# Changing a minibinder against competence protein ComK from Evansella

Target sequence: MNEIILENYRINGQTLAILPVYHIDYQSVVMEGSKTIYVKAKPMKLIESACISGGADYNGRRRAVMCQLDIRRKVPIPVNREKDIYAFPTHSPKQYDCHWLFYSQIFCITPHPDNPNKSQITFINERRLELDIAPWLLVKQMYKTGYVKTKFGLELTDLHSSTKML

Starting binder sequence: MIDAVFVTLKKIEKNKYDLKVNAIKPDGNGFVLFKKTFREVEIKGETFTITVTFKDDDGKLIEITRTLKLKIKQ

A model of the two together, with the target as the first chain:
Amino acid sequence: MNEIILENYRINGQTLAILPVYHIDYQSVVMEGSKTIYVKAKPMKLIESACISGGADYNGRRRAVMCQLDIRRKVPIPVNREKDIYAFPTHSPKQYDCHWLFYSQIFCITPHPDNPNKSQITFINERRLELDIAPWLLVKQMYKTGYVKTKFGLELTDLHSSTKML
Amino acid sequence: MIDAVFVTLKKIEKNKYDLKVNAIKPDGNGFVLFKKTFREVEIKGETFTITVTFKDDDGKLIEITRTLKLKIKQ
Repeated sequence: MNEIILENYRINGQTLAILPVYHIDYQSVVMEGSKTIYVKAKPMKLIESACISGGADYNGRRRAVMCQLDIRRKVPIPVNREKDIYAFPTHSPKQYDCHWLFYSQIFCITPHPDNPNKSQITFINERRLELDIAPWLLVKQMYKTGYVKTKFGLELTDLHSSTKML
Repeated sequence: MIDAVFVTLKKIEKNKYDLKVNAIKPDGNGFVLFKKTFREVEIKGETFTITVTFKDDDGKLIEITRTLKLKIKQ
């Protein structure tokens, strides 16, 4: 492998996903825009560092989401509200196979054509990622993260709502 | 059909906001996320109405209208 391996990585508005890997030289694979970046630090370390850079530690952000939205498992994290960076875990963050996906970068999730219990993620830049994770699990995480994003933005009260097929 | 709609505002300056609308449409066992961003939208009062149109994969138009009240900071 001739790729450059970074000690750490700064999560930013082009970050699509952080994948855990078991490798001698690196522990994270980061999808950023069109790039694939190999990082020695573990995925959780990258999330924690980004939270601090965004103005508060990971645990504080997690607890705020839990308390305000009554979310108790696989808690989505408002990593940096000003930059619209919201990340959600695919599993418990303590699990070695926990992936972190960036809500604002996802266009759609479909069942994998070869196995409906696997997912194909298409990002807004048309990159794709296949995960051995059931689509309904990721759909649940997307709904959670949508509510987190709304709750932690400017406070809006819904007075009237309609949806119409034209 | 659209299953959830999320509206967020980011203040750019006095009475000007970036507005984002996200809508989740179930599609089989997965979903499609529709997004639209309106930049530098002027909102002077507490209440505003938005109407957005998304085109689904069948070419049909989906119109979403939301009337929202913005909590004004002191």

All structures and effects on binding described here were computed predictions, and none was measured.

## The first and third strands and their neighbours

The first variant combined Lys10Arg and Lys36Phe. Binder Lys10 had hydrogen-bonded to the backbone of target Glu82, while Lys36 had no lasting contact. Predicted affinity increased, and this became the working design. Arg10 only grazed target Glu82 and Leu154, and Phe36 found no steady partner, so their contacts did not explain the gain.

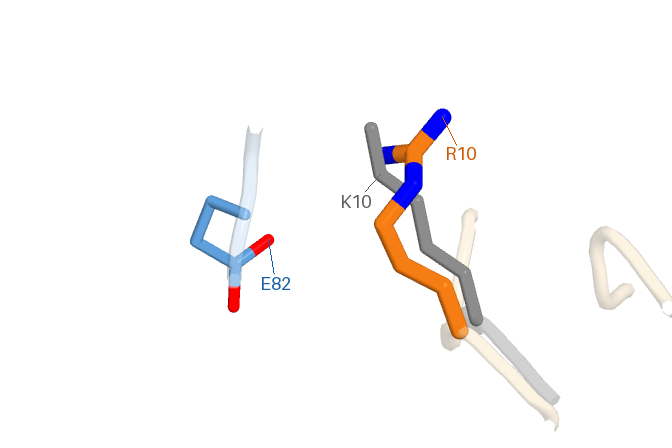
Lys10Arg near target Glu82, with the old side chain gray, the new one orange and target residues blue. In every panel, a dashed line is a polar contact in that particular model; some don't hold up in repeat predictions, and the text doesn't count them.

Leu9Ala and Phe31Lys came next. Binder Leu9 had rested against target Leu154 and Leu156, and Phe31 against target Ile106, Cys108, Ile109, Val139 and Met142. Predicted affinity decreased sharply. No reliable complex emerged; both changes removed hydrophobic surface, but their shares could not be separated.

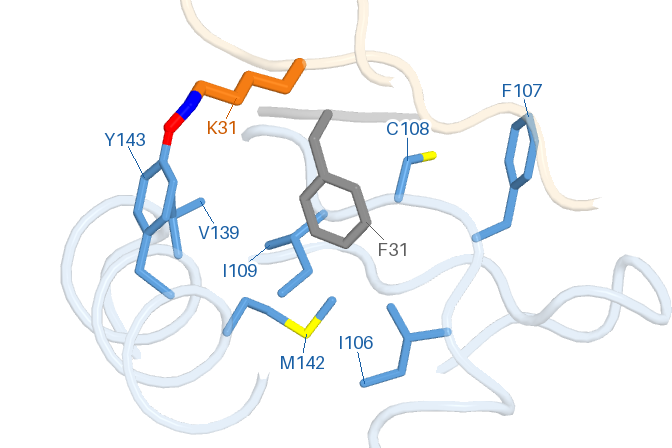
Phe31Lys with target Ile106 to Ile109, Val139, Met142 and Tyr143.

Leu9Trp, Ile24Phe and Val32Ala altered binder residues that had touched the target's Leu154 and Leu156, its Tyr143, and its Phe107 and Cys108, respectively. The set was predicted to be very damaging. The binder's placement became uncertain, perhaps because the larger rings crowded their sites or alanine left a gap.

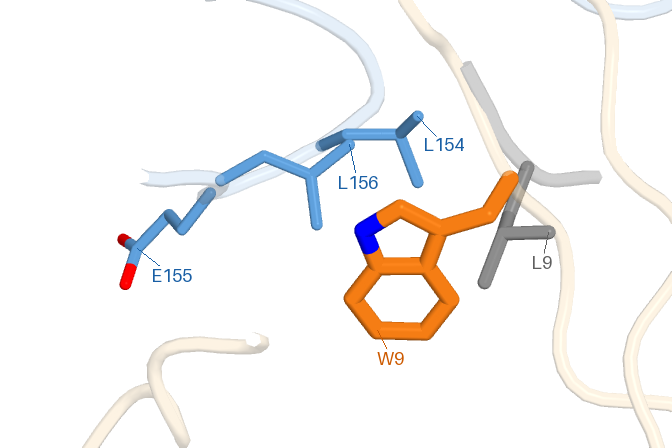
Leu9Trp beside target Leu154, Glu155 and Leu156.

Ala4Lys was paired with Ile64Val. Binder Ala4 had sat against target Tyr143, whereas Ile64 only brushed target Ser162 and Thr163. The pair was expected to reduce affinity greatly. There was no dependable structure, though a long, charged lysine might fit poorly where a methyl group had met the ring.

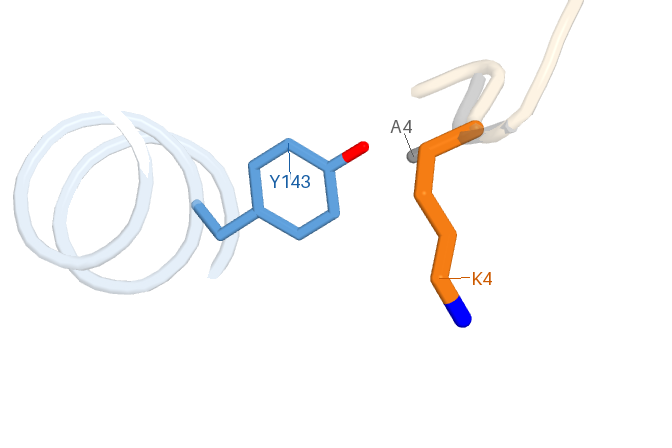
Ala4Lys beside target Tyr143.

Another variant carried Phe31Leu, Ile64Ser and Lys69Ile. Binder Phe31 had covered the hydrophobic patch around target Ile109, Ile64 had made little contact, and Lys69 had met target Thr157 and Leu159. A large decrease in predicted affinity followed, with no trustworthy arrangement of the chains. Lost packing, or a binder sheet weakened by serine, could have contributed.

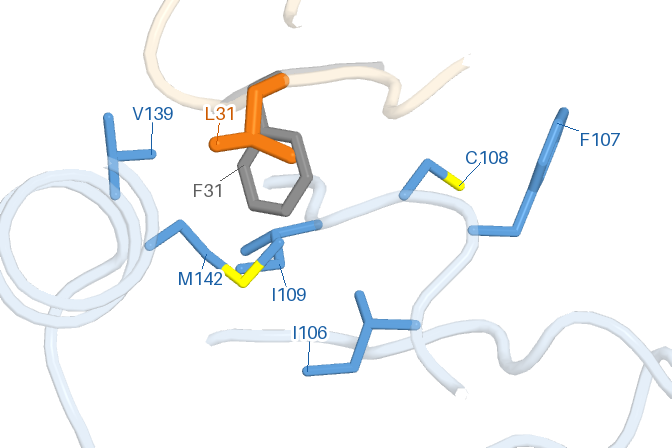
Phe31Leu with target Ile106 to Ile109, Val139 and Met142.

Val7Ala and Thr53Val were tried together. Binder Val7 had leaned on target Leu156, and Thr53 had scarcely reached target Leu166. They were predicted to be severely damaging. The complex was poorly defined, possibly because alanine was too short to cover the target leucine.

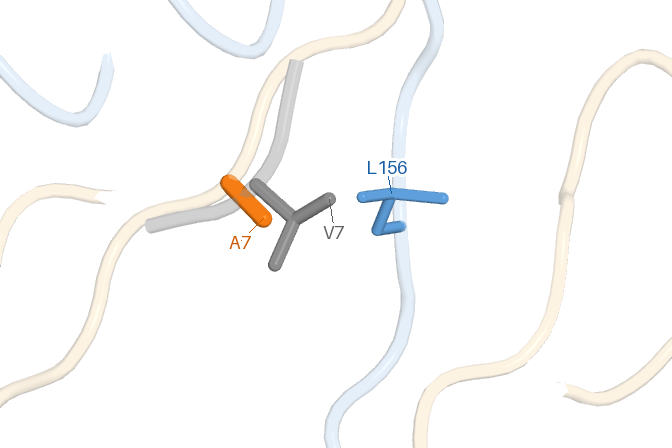
Val7Ala beside target Leu156.

## The sheet and the target's C-terminal strand

Val7Ile came with Thr65Arg and Lys69Arg. Binder Val7 had touched target Leu156, while Thr65 and Lys69 had formed backbone hydrogen bonds with target Ser162 and Thr157. The combination was expected to enhance affinity and became the working design. Those contacts persisted, as backbone pairing can accept varied side chains, and binder Arg66 gained a bond to the backbone of target Ser162 while losing its salt bridge to Asp158. Isoleucine may have filled the space beside target Leu156 better, although its effect was not isolated.

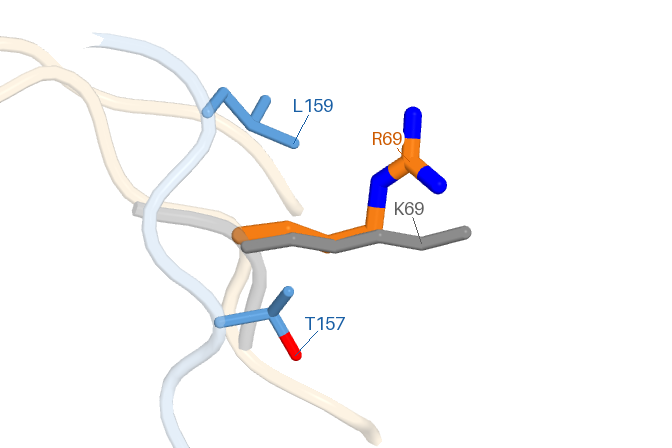
Lys69Arg alongside target Thr157 and Leu159.

Ile62Val, Arg65Thr and Arg66Lys all lay on the binder's fifth strand. Ile62 had contacted target Met165, Arg65 had paired with target Ser162, and Arg66 had hydrogen-bonded to target Ser162 and Thr163. Predicted affinity decreased steeply, and the binder could not be placed reliably. One possible cause was that lysine offers fewer hydrogen bonds than arginine.

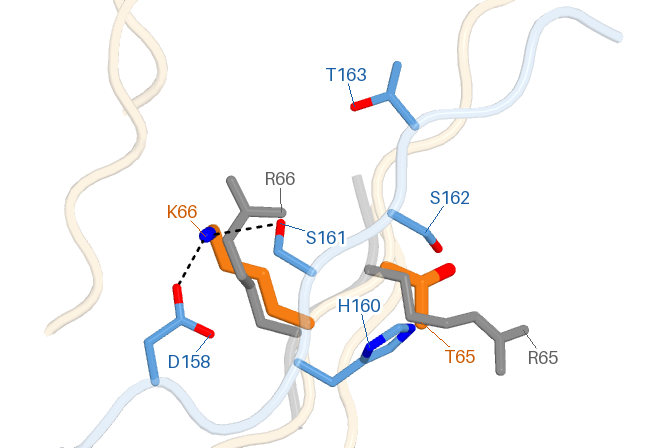
Arg66Lys and Arg65Thr with target Asp158 and His160 to Thr163.

Phe6Leu and Thr67Asn replaced a binder ring lying on target Gly146 and Tyr147, and a threonine paired with target Leu159 and His160. This variant was expected to reduce affinity substantially. Asn67 kept the pairing, but Leu6 exchanged target Tyr147 for Thr150, and binder Asp3 and Ala4 lost their packing against target Tyr143. That suggested the flat ring had helped seat the first strand on the target helix.

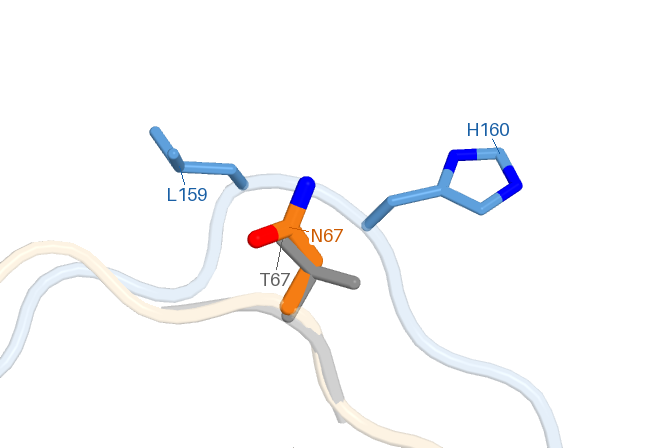
Thr67Asn alongside target Leu159 and His160.

## Across the sheet and along its edges

Asn22Leu, Val32Pro and Phe34Val followed. Binder Asn22 had hydrogen-bonded to target Tyr103, Val32 had touched target Phe107 and Cys108, and Phe34 had no consistent partner. The trio was predicted to be highly damaging and gave no credible complex. Leucine's side chain cannot hydrogen-bond and proline tends to disrupt strands, so either might have mattered.

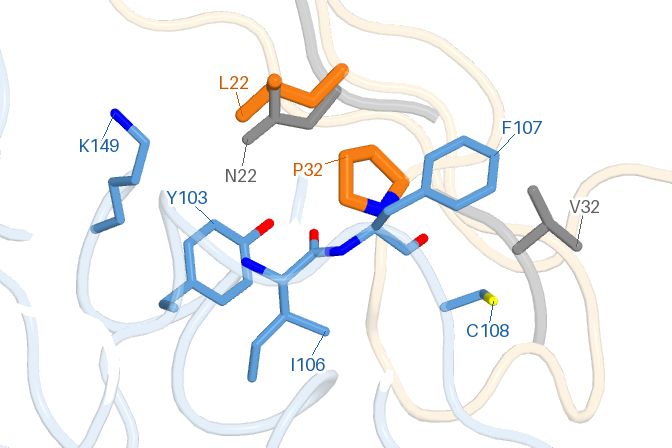
Val32Pro and Asn22Leu laid onto the earlier design's pose, with target Tyr103, Ile106, Phe107, Cys108 and Lys149.

Ile7Val and Phe38Lys changed one binder residue lying against target Leu156 and another without steady contact. Predicted affinity decreased. Val7 still reached the leucine and Lys38 found no partner, while binder Thr8 and Arg66 lost hydrogen bonds to the target. This fitted a preference for isoleucine at position 7 without proving it.

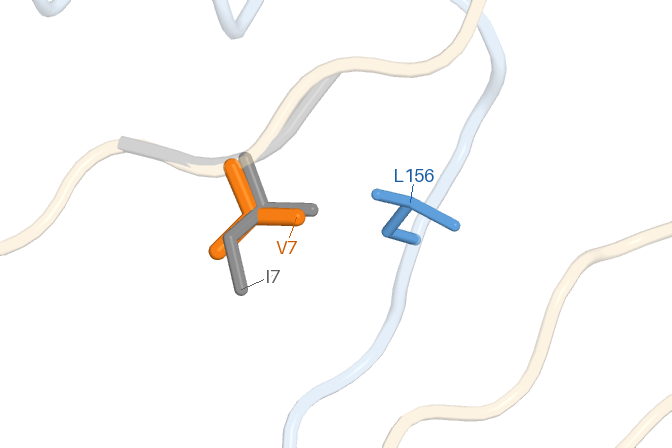
Ile7Val beside target Leu156.

Ala4Lys and Ile64Val returned, now with Arg65Thr. Binder Ala4 had met target Tyr143, Ile64 had skimmed target Ser162 and Thr163, and Arg65 had paired with that serine. A large reduction in affinity was expected. The binding geometry was again unresolved, consistent with a problem in the two repeated changes.

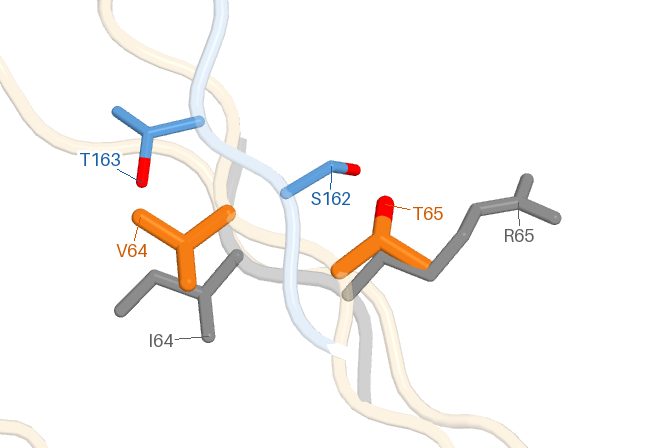
Arg65Thr and Ile64Val near target Ser162 and Thr163.

Ile2Val, Arg10Glu and Lys60Tyr affected binder residues resting on target Thr163, Glu82 and Met165, respectively. Together they were predicted to be damaging. Val2 and Tyr60 retained their partners, but Glu10 hardly reached target Glu82, plausibly because the two negative charges repelled each other.

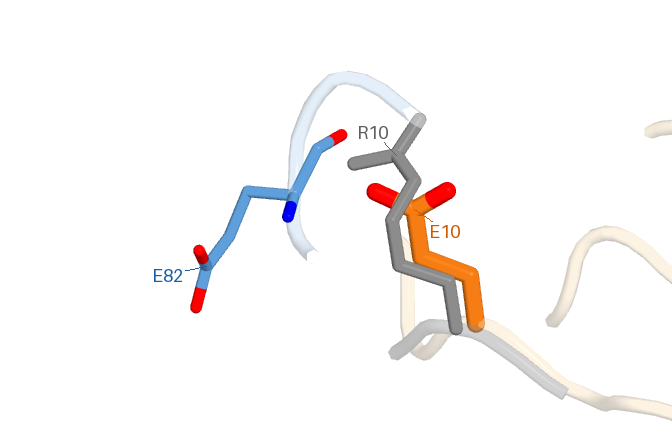
Arg10Glu near target Glu82.

Asn22Leu and Val32Pro were then tried alone, at the binder's contacts with target Tyr103 and with Phe107 and Cys108. Predicted affinity decreased greatly, again without a well-defined complex. Phe34Val had therefore not been needed for the earlier loss, though the missing hydrogen bond and the proline remained inseparable explanations.

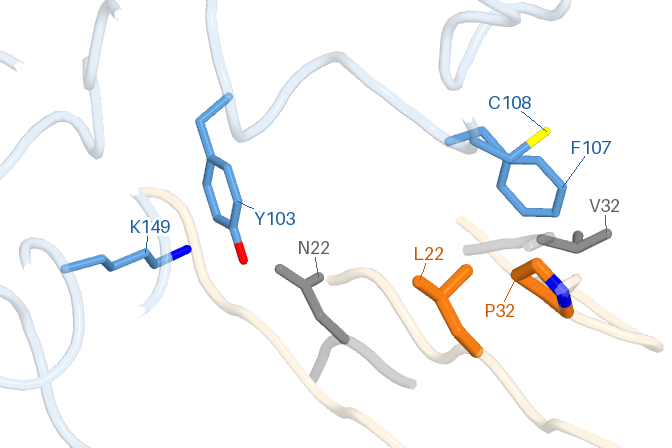
Val32Pro and Asn22Leu with target Tyr103, Phe107, Cys108 and Lys149.

Phe48Met accompanied Ile62Glu. Binder Phe48 had pressed against target Leu156, and Ile62 against target Met165. The changes were expected to reduce affinity severely. No reliable contacts could be read, but a charge beside methionine and the loss of a rigid ring could each have weakened hydrophobic packing.

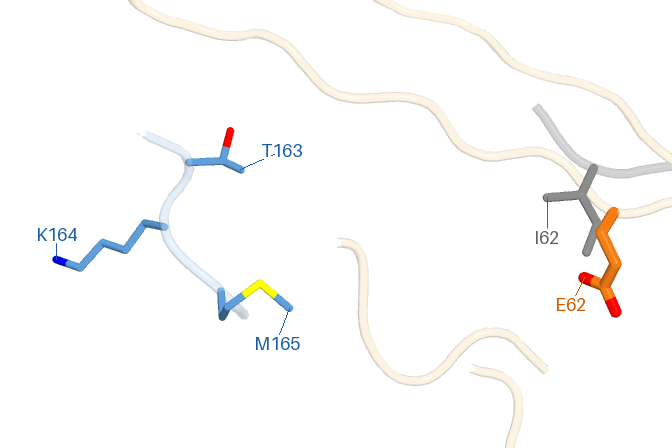
Ile62Glu alongside target Thr163, Lys164 and Met165.

## The third strand and its surroundings

Phe31Tyr, Lys35Leu and Glu63Phe formed the next variant. Binder Phe31 had occupied the patch around target Ile109, Lys35 had bonded to the backbone of target Ser104, and Glu63 had made a salt bridge with target Lys164. The predicted damage was large. Tyr31 merely grazed target Val139, Leu35 made only faint contacts, and Phe63 kept its backbone pairing without the salt bridge. Tyrosine's hydroxyl may have suited the nonpolar patch poorly, although the lost polar bonds could also have counted.

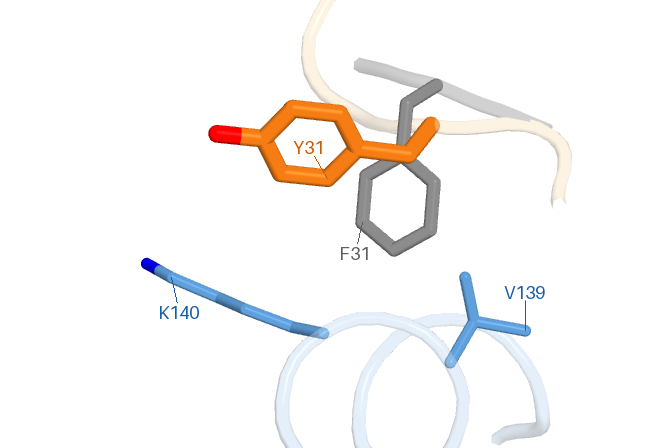
Phe31Tyr near target Val139 and Lys140, with the old binder laid onto the new pose.

Leu33Val was combined with Thr47Ile and Leu70Tyr. Binder Leu33 had paired with the backbone of target Phe107, Thr47 had brushed target Leu159, and Leu70 had nestled against target Leu154 and Leu156. Predicted affinity decreased markedly, and no convincing placement remained. Tyrosine may have been too bulky for the leucine cluster.

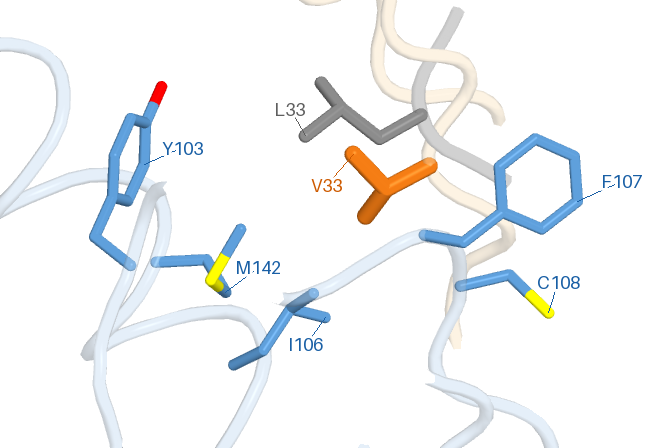
Leu33Val with target Tyr103, Ile106, Phe107, Cys108 and Met142.

Lys20Asp, Phe31Lys and Phe38Lys were made together. Binder Lys20 had formed a salt bridge with target Asp84 while lying near the like-charged target Lys149. Phe31 had filled the hydrophobic patch, and Phe38 had lacked a steady partner. The variant was predicted to be highly advantageous and became the working design.

Asp20 now bridged to target Lys149 and Lys38 to target Asp84, although each also lay near a like charge. Lys31 touched only target Cys108. Binder Phe34 took over much of the patch and the backbone bond to target Phe107, Val32 paired with target Ile109, and Phe36 reached target Tyr103 and Ser104. The third strand had apparently shifted register, letting one phenylalanine replace another. Phe31Lys and Phe38Lys had each appeared in poorer variants, so the benefit probably depended on the combination.

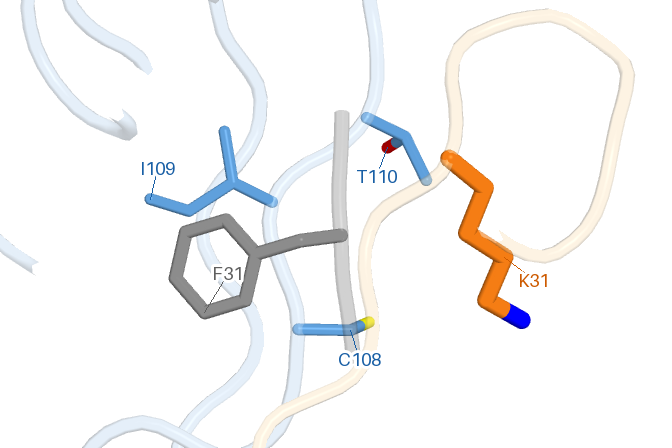
Phe31Lys near target Cys108, Ile109 and Thr110, with the old binder laid onto the new pose.

Val32Pro, Arg66Lys and Leu70Ile were applied to that design. Binder Val32 had paired with target Ile109, Arg66 had bonded to target Asp158, Ser162 and Thr163, and Leu70 had touched target Leu154 and Leu156. They were expected to reduce affinity considerably. Pro32, which has no amide hydrogen, lost the backbone bond. Lys66 kept the salt bridge but hydrogen-bonded to target Ser161 instead, and Ile70 lost target Leu154. Any of these losses may have contributed.

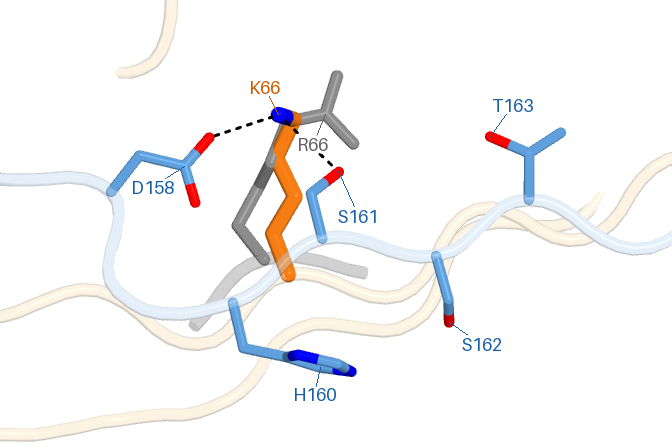
Arg66Lys with target Asp158 and His160 to Thr163.

## The whole interface

The best design carried Val7Ile, Lys10Arg, Lys20Asp, Phe31Lys, Lys36Phe, Phe38Lys, Thr65Arg and Lys69Arg, and its predicted affinity was far above that of the start.

Final binder sequence: MIDAVFITLRKIEKNKYDLDVNAIKPDGNGKVLFKFTKREVEIKGETFTITVTFKDDDGKLIEIRRTLRLKIKQ

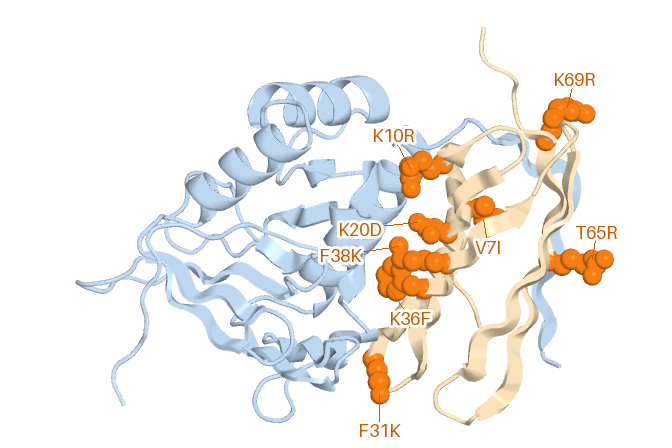
The final complex, with the target pale blue, the binder pale orange and side chains that differ from the start as orange spheres.

The predictions favored a binder sheet that paired with two target strands: binder positions 61 to 71 along target Glu155 to Leu166, and positions 32 and 34 against target Ile109 and Phe107. Because changes always came in groups, individual side-chain preferences remained inferences.

The favored packing placed binder Ile7, Leu9, Phe48 and Leu70 around the target's Leu154 and Leu156, with a small Ala4 and an aromatic Phe6 on the helix bearing target Tyr143. A phenylalanine, from binder position 31 or 34, covered the patch around target Ile109 and Met142. Among polar contacts, the predictions favored an acid at binder position 20 facing target Lys149, a base at 38 facing target Asp84, Asn22 beside target Tyr103, and Arg66 along the target's C-terminal strand.

They disfavored variants with proline at binder position 32, lysine at 4, glutamate at 10 or 62, or much smaller or bulkier side chains against the target's leucine pair.